Side-chain swaps in a minibinder against a Fur family regulator

The target is a Fur family transcriptional regulator from Spirochaetaceae.

Target sequence: MQGIVAKVRKSRQRDRIRELLEKERIHVTASWVYDQLREEFPTLSLGNVYRNLNILVRQGEVNRLPFGSTFDVYEAARKPHYHFVCERCGAIEDVAVPGSLQDQLDSLVDDASGHRLHRTTVEFHGICRACRKKATPSPDGQ

Starting binder sequence: SEEIQRLMKEYEELAKKLMDLVQKDRDLNRRFSRLFQQMARLGRIPITREAVEFLRERVREMREKVKDNPDLVEVLDELIAVLNRMIEVLQ

All structures and effects described here come from computation rather than laboratory measurement.

The first variant combines R41N, R44F and A51W, and is expected to reduce affinity. In the starting binder, Arg41 on helix 2 forms a salt bridge with target Glu123, Arg44 grazes target Pro66, and Ala51 on helix 3 rests against target Cys89. The variant cannot be placed reliably, so lost charge and added bulk are only possible causes. The starting sequence remains the working design.

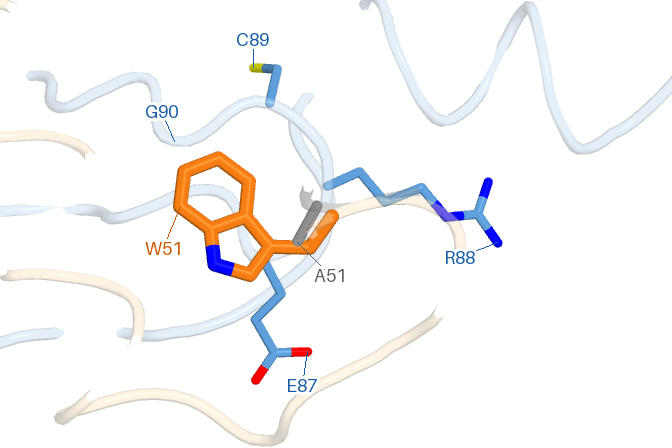
A51W, with the old side chain gray, the new one orange, and target Glu87, Arg88, Cys89 and Gly90 blue. Dashes in these pictures mark polar contacts in a single prediction; the text follows the consensus of the predictions, so the two can differ.

With E13W and R30K, predicted affinity is essentially unchanged. Trp13 on binder helix 1 lies more fully against target Thr70 than glutamate did, while binder residue 30 stays at the fringe of target Glu24 and Arg25. Neither swap is kept.

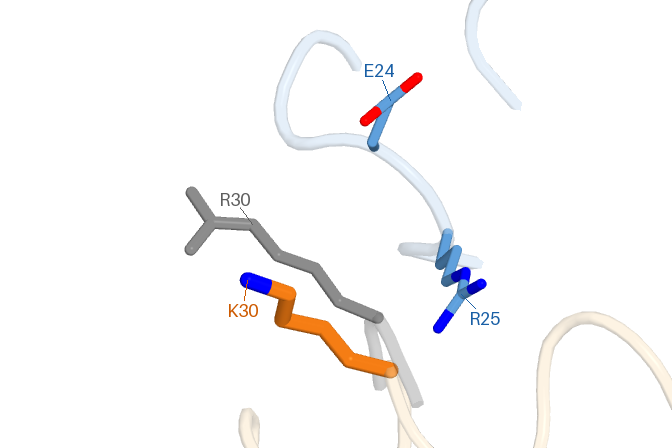
R30K beside target Glu24 and Arg25.

Pairing K9H with M19W is expected to reduce affinity sharply. On binder helix 1, Lys9 normally hydrogen-bonds to target Thr70, and Met19 fits among target His27, Phe71 and Val73. Tryptophan may be too large for that space, but no dependable model of the complex shows which swap is responsible.

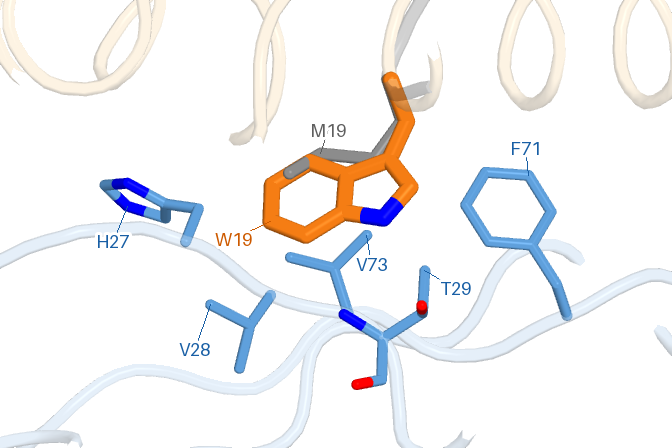
M19W, overlaid on the earlier pose, near target His27, Phe71 and Val73.

K9D, R30A and F36S together bring a large predicted loss of affinity. They replace the binder lysine bonded to target Thr70 and trim two helix 2 side chains that skim target Glu24, Arg25 and Phe67. The binding geometry becomes uncertain, leaving the cause unresolved.

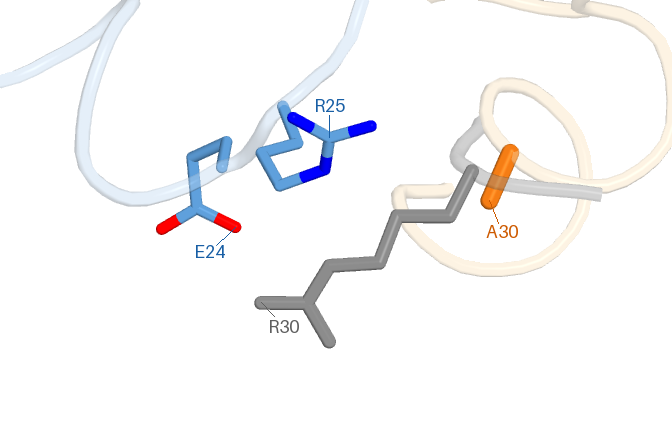
R30A beside target Glu24 and Arg25.

A51I alone is expected to leave affinity about the same. The binder's larger side chain only brushes target residues 87 to 90, where alanine sat against Cys89. New contacts elsewhere, including a hydrogen bond from binder Arg34 to the target Ile92 backbone, yield no net benefit, and alanine stays.

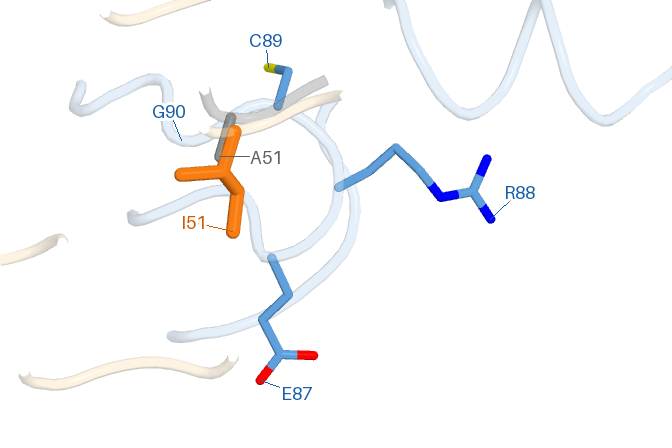
A51I beside target Glu87 through Gly90.

The combination of E12D, R26M and N29W is expected to reduce affinity greatly. Each swap alters a polar link: binder Glu12 to target Thr70, binder Arg26 to target Glu24, and binder Asn29 to the target His27 backbone. Disturbing them all may remove what orients the helices, although the variant's placement is too uncertain to confirm this.

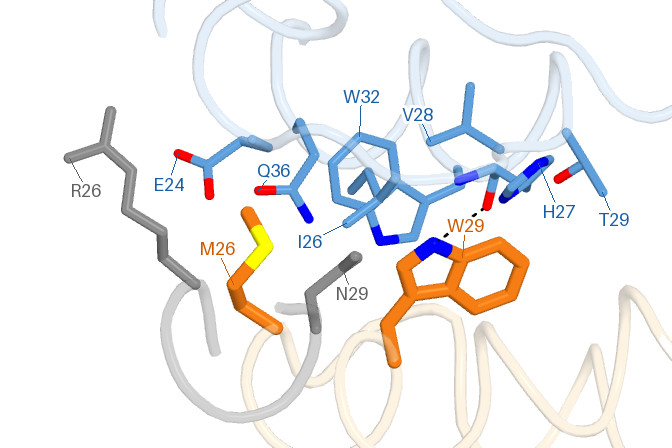
N29W and R26M near target Glu24, Ile26, His27 and Trp32.

A variant carrying E12F, Q37K and A40S is expected to enhance affinity and becomes the working design. Binder residues 9 and 12 lose their hydrogen bonds to target Thr70, and the new ring lies against target Phe67 and Gly68. On binder helix 2, Lys37 turns a marginal contact into a salt bridge with target Glu75. Binder Ser40 retains alanine's contact with target Phe67, adds Leu65 and hydrogen-bonds to the Pro66 backbone. Aromatic packing, charge pairing and the small hydroxyl could all contribute.

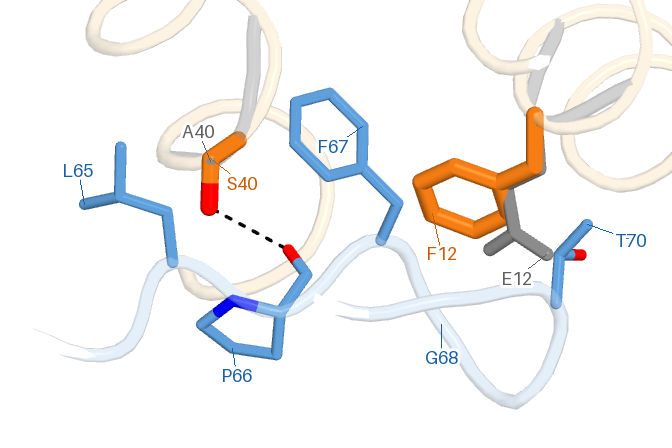
E12F and A40S near target Leu65, Pro66, Phe67 and Gly68, with the old binder overlaid on the new pose.

Adding R26K and F54H is expected to enhance affinity further, and both are carried forward. Binder Lys26 preserves the salt bridge to target Glu24 and reaches Ile26. Binder Met19 and Arg30 also gain contacts, with target Val28 and Ile26 respectively. Binder position 54 now has no lasting target contact with either side chain, but its contribution cannot be separated.

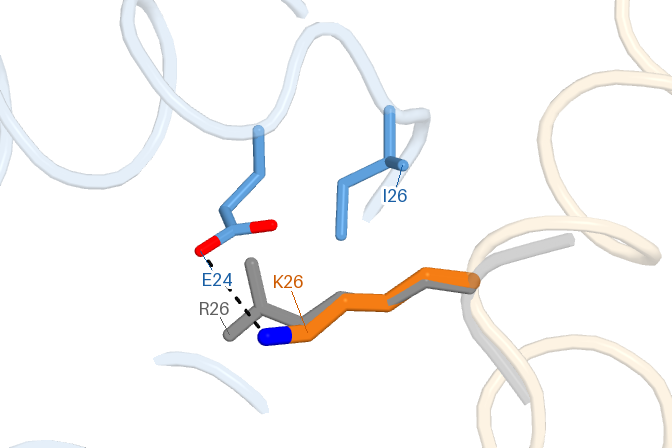
R26K beside target Glu24 and Ile26, with the old binder overlaid on the new pose.

For R41V with H54I, the expectation is reduced affinity. Neither binder position holds a steady contact before or after the swaps, and binder Phe12 even gains one with target Thr70. The contacts do not explain the loss.

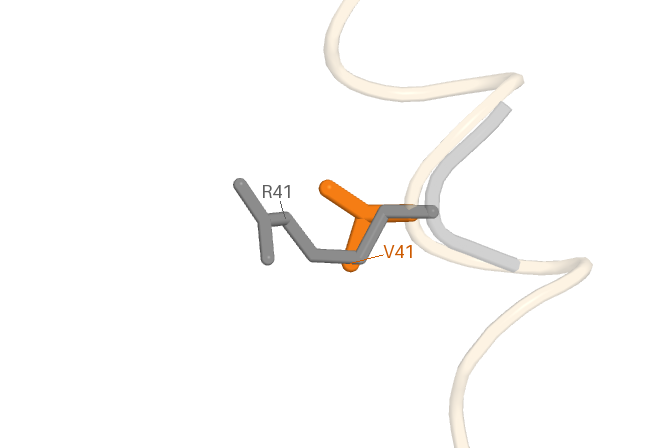
R41V, with the old binder overlaid on the new pose and no target residue close enough to draw.

K26P is predicted to make little difference to affinity and is not adopted. The binder loses this position's salt bridge to target Glu24 and keeps only a glancing contact with Ile26, so that bridge appears dispensable here. Proline is probably tolerated because it sits at the start of helix 2.

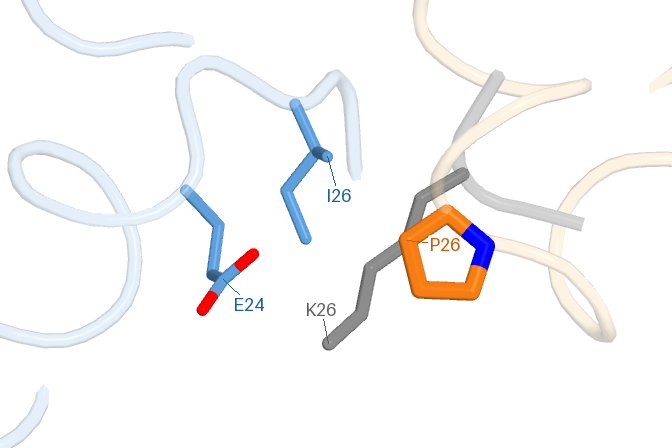
K26P beside target Glu24 and Ile26.

Together, F12P and K26R are expected to reduce affinity severely. Binder Pro12 still meets target Phe67 but loses Gly68, whereas binder Arg26 reproduces lysine's contacts. Binder Met19 also parts from target Val28, and binder Arg30 loses a salt bridge to target Glu24. Proline is the likelier cause, since in the middle of helix 1 it would interrupt backbone hydrogen bonding.

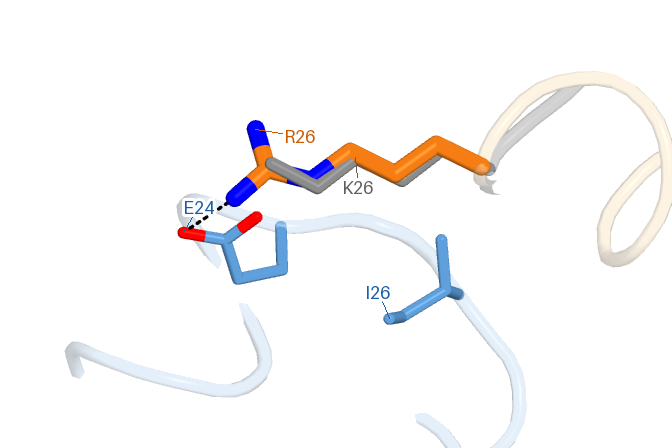
K26R beside target Glu24 and Ile26, with the old binder overlaid on the new pose.

The single swap S33G is expected to enhance affinity and joins the working design. It removes a hydrogen bond from helix 2 to target His27, but binder Asn29 gains one to the same histidine. Binder Phe12 also reaches target Thr70, and binder Lys37 meets target Leu65. Removing the side chain may let the surrounding surfaces settle together, outweighing glycine's usual cost in a helix.

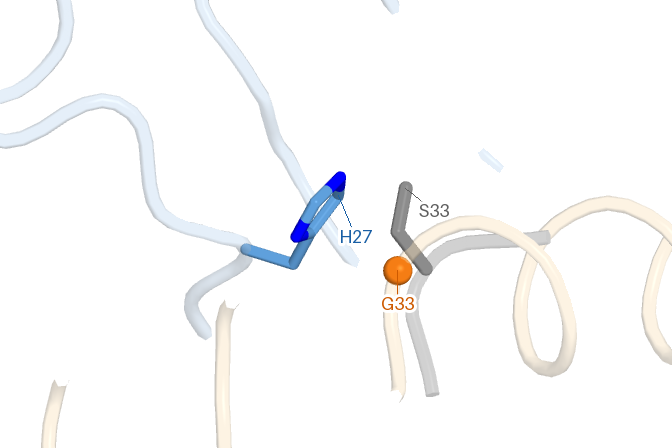
S33G beside target His27.

Q38L, H54N and A81G leave expected affinity much as it was. These positions, on binder helices 2, 3 and 4, make no sustained target contact in either form, and the swaps are set aside.

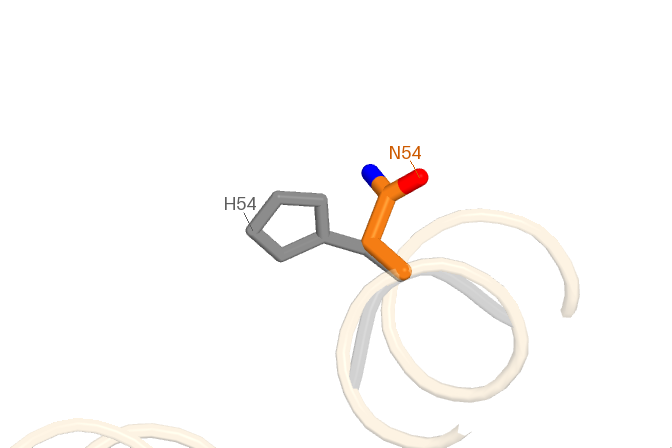
H54N, with the old binder overlaid on the new pose and no target residue close enough to draw.

S40R by itself is expected to reduce affinity steeply. The binder's arginine lies along target Leu65, Pro66 and Phe67 but lacks serine's hydrogen bond to the backbone. Farther away, binder Met19 loses target Val28, and binder Lys26 and Arg30 lose target Ile26. Since alanine was also accommodated here, the long side chain may be wedging the surfaces apart.

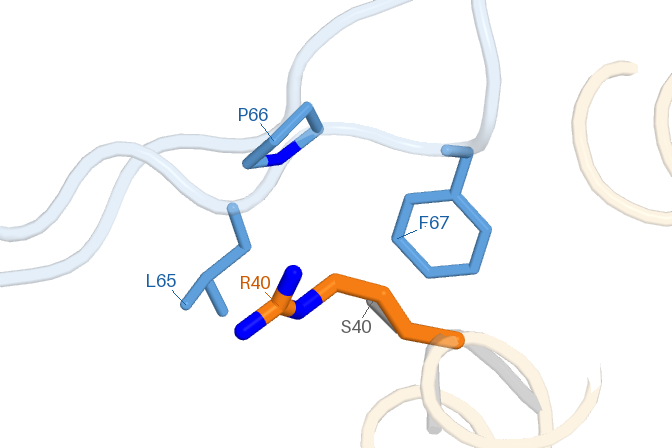
S40R near target Leu65, Pro66 and Phe67, with the old binder overlaid on the new pose.

Introducing M19I, F36I and I45M is expected to enhance affinity, and all three are kept. Binder Ile19 exchanges target His27 and Val28 for Phe67 while retaining Phe71 and Val73. Binder Ile36 spans target His27, Phe67 and Val73, where phenylalanine met only Phe67. The binder shifts, bringing its Gln23 and Lys26 into new interactions with target Trp32. Binder Met45, in a loop, has no steady contact, so the two branched side chains sharing a nonpolar patch are the more plausible source of the gain.

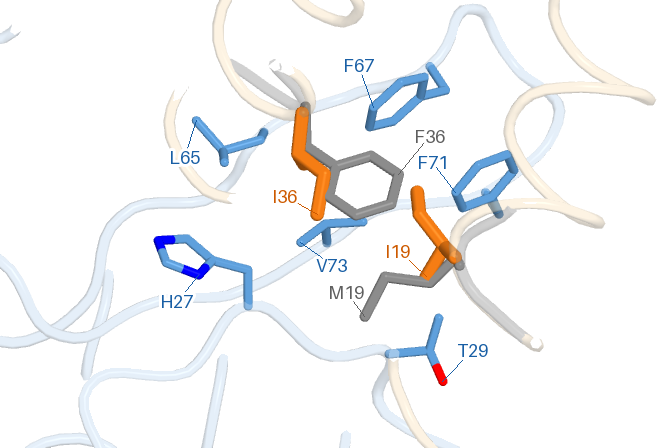
M19I and F36I near target His27, Phe67, Phe71 and Val73, with the old binder overlaid on the new pose.

With Q23F, G33S and R34Y, predicted affinity falls markedly. At the end of binder helix 1, Phe23 finds packing partners but forfeits glutamine's hydrogen bonds to target Thr29 and Trp32. Binder Ser33 does not recover its bond to target His27, and binder residue 34 moves from target Ser107 to Asp106. Losing the polar anchor at 23 is a reasonable explanation, though no swap is isolated.

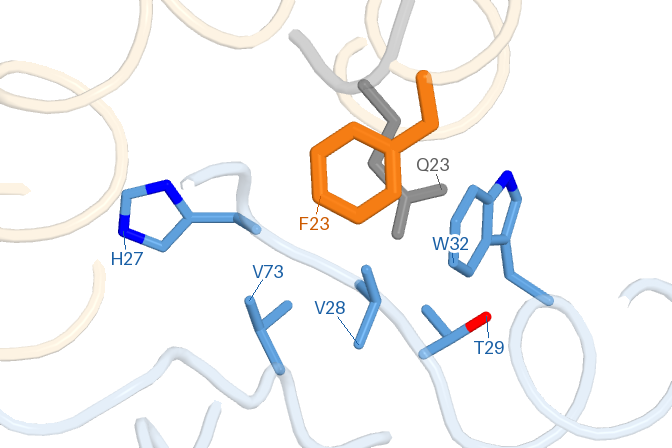
Q23F near target His27, Val28, Thr29, Trp32 and Val73.

F12W is expected to hold affinity roughly level. The binder's larger ring covers the same target residues, Phe67 and Gly68, while binder Ala15 loses touch with target Phe71. Extra aromatic surface seems to add nothing, and phenylalanine remains.

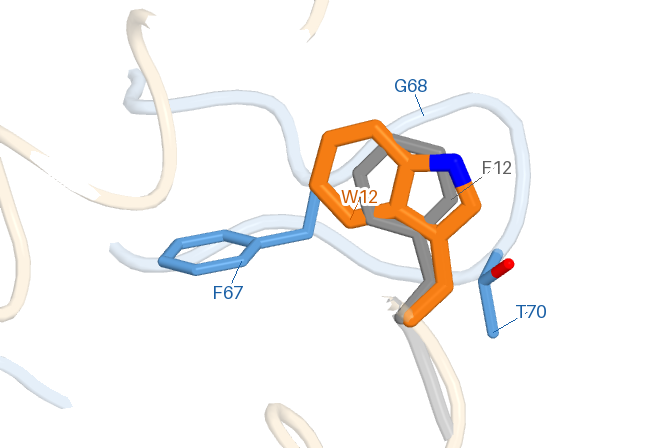
F12W near target Phe67, Gly68 and Thr70, with the old binder overlaid on the new pose.

The pair I19E and M39S is expected to reduce affinity. Binder Glu19 hydrogen-bonds to target His27 but leaves Phe67, which binder residue 39 still touches as serine. The binder moves, and its Gln23 and Lys26 lose their recently gained interactions with target Trp32. A new hydrogen bond apparently does not repay putting polar groups against this nonpolar patch.

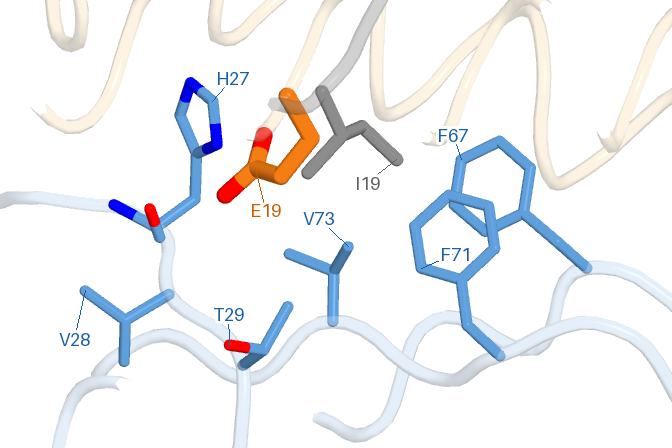
I19E near target His27, Phe67, Phe71 and Val73.

Combining R30K with I36F is expected to reduce affinity strongly. In the working design, Arg30 engages both the side chain and backbone of target Glu24, despite the like charge of target Arg116 nearby; lysine keeps neither bond. Binder Phe36 retains target His27 but loses Phe67 and Val73, and binder Gln23 sheds hydrogen bonds. Either swap could matter. R30K appeared earlier in a neutral variant, but the arginine then had little contact to lose.

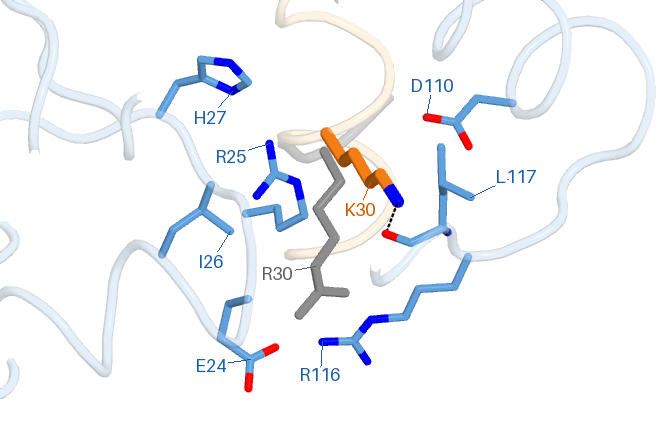
R30K near target Glu24, Arg25, His27 and Arg116.

The best design overall carries E12F, M19I, R26K, S33G, F36I, Q37K, A40S, I45M and F54H. Its interface is modelled with confidence, and its predicted affinity is far above that of the start.

Final binder sequence: SEEIQRLMKEYFELAKKLIDLVQKDKDLNRRFGRLIKQMSRLGRMPITREAVEHLRERVREMREKVKDNPDLVEVLDELIAVLNRMIEVLQ

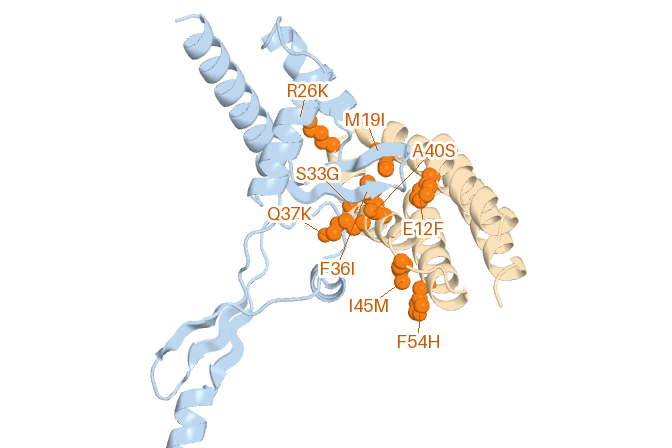
The final complex, with the target pale blue, the binder pale orange, and side chains that differ from the start as orange spheres.

The predictions favor a binder whose first two helices cover target Phe67, Phe71 and Val73 with nonpolar side chains: an aromatic ring at 12 and isoleucines at 19 and 36, supported by binder Ala15 and Met39. The clearest single-swap evidence favors small residues on helix 2, with glycine over serine at 33 and serine over arginine at 40.

Around this core, the favored design uses polar anchors: binder Gln23 to target Thr29 and Trp32, binder Asn29 to target His27, and binder Arg30 to target Glu24. In the final model, binder Lys37 and Arg41 also pair with target Asp103, binder Asp27 with target Arg116, and binder Lys65 with target Asp110, though none of these links is tested alone. The predictions argue against a long, charged side chain at binder position 40 and, less certainly because the swaps came in groups, against proline within helix 1, tryptophan or glutamate at 19, and replacing the hydrogen-bonding side chains at 23, 29 and 30.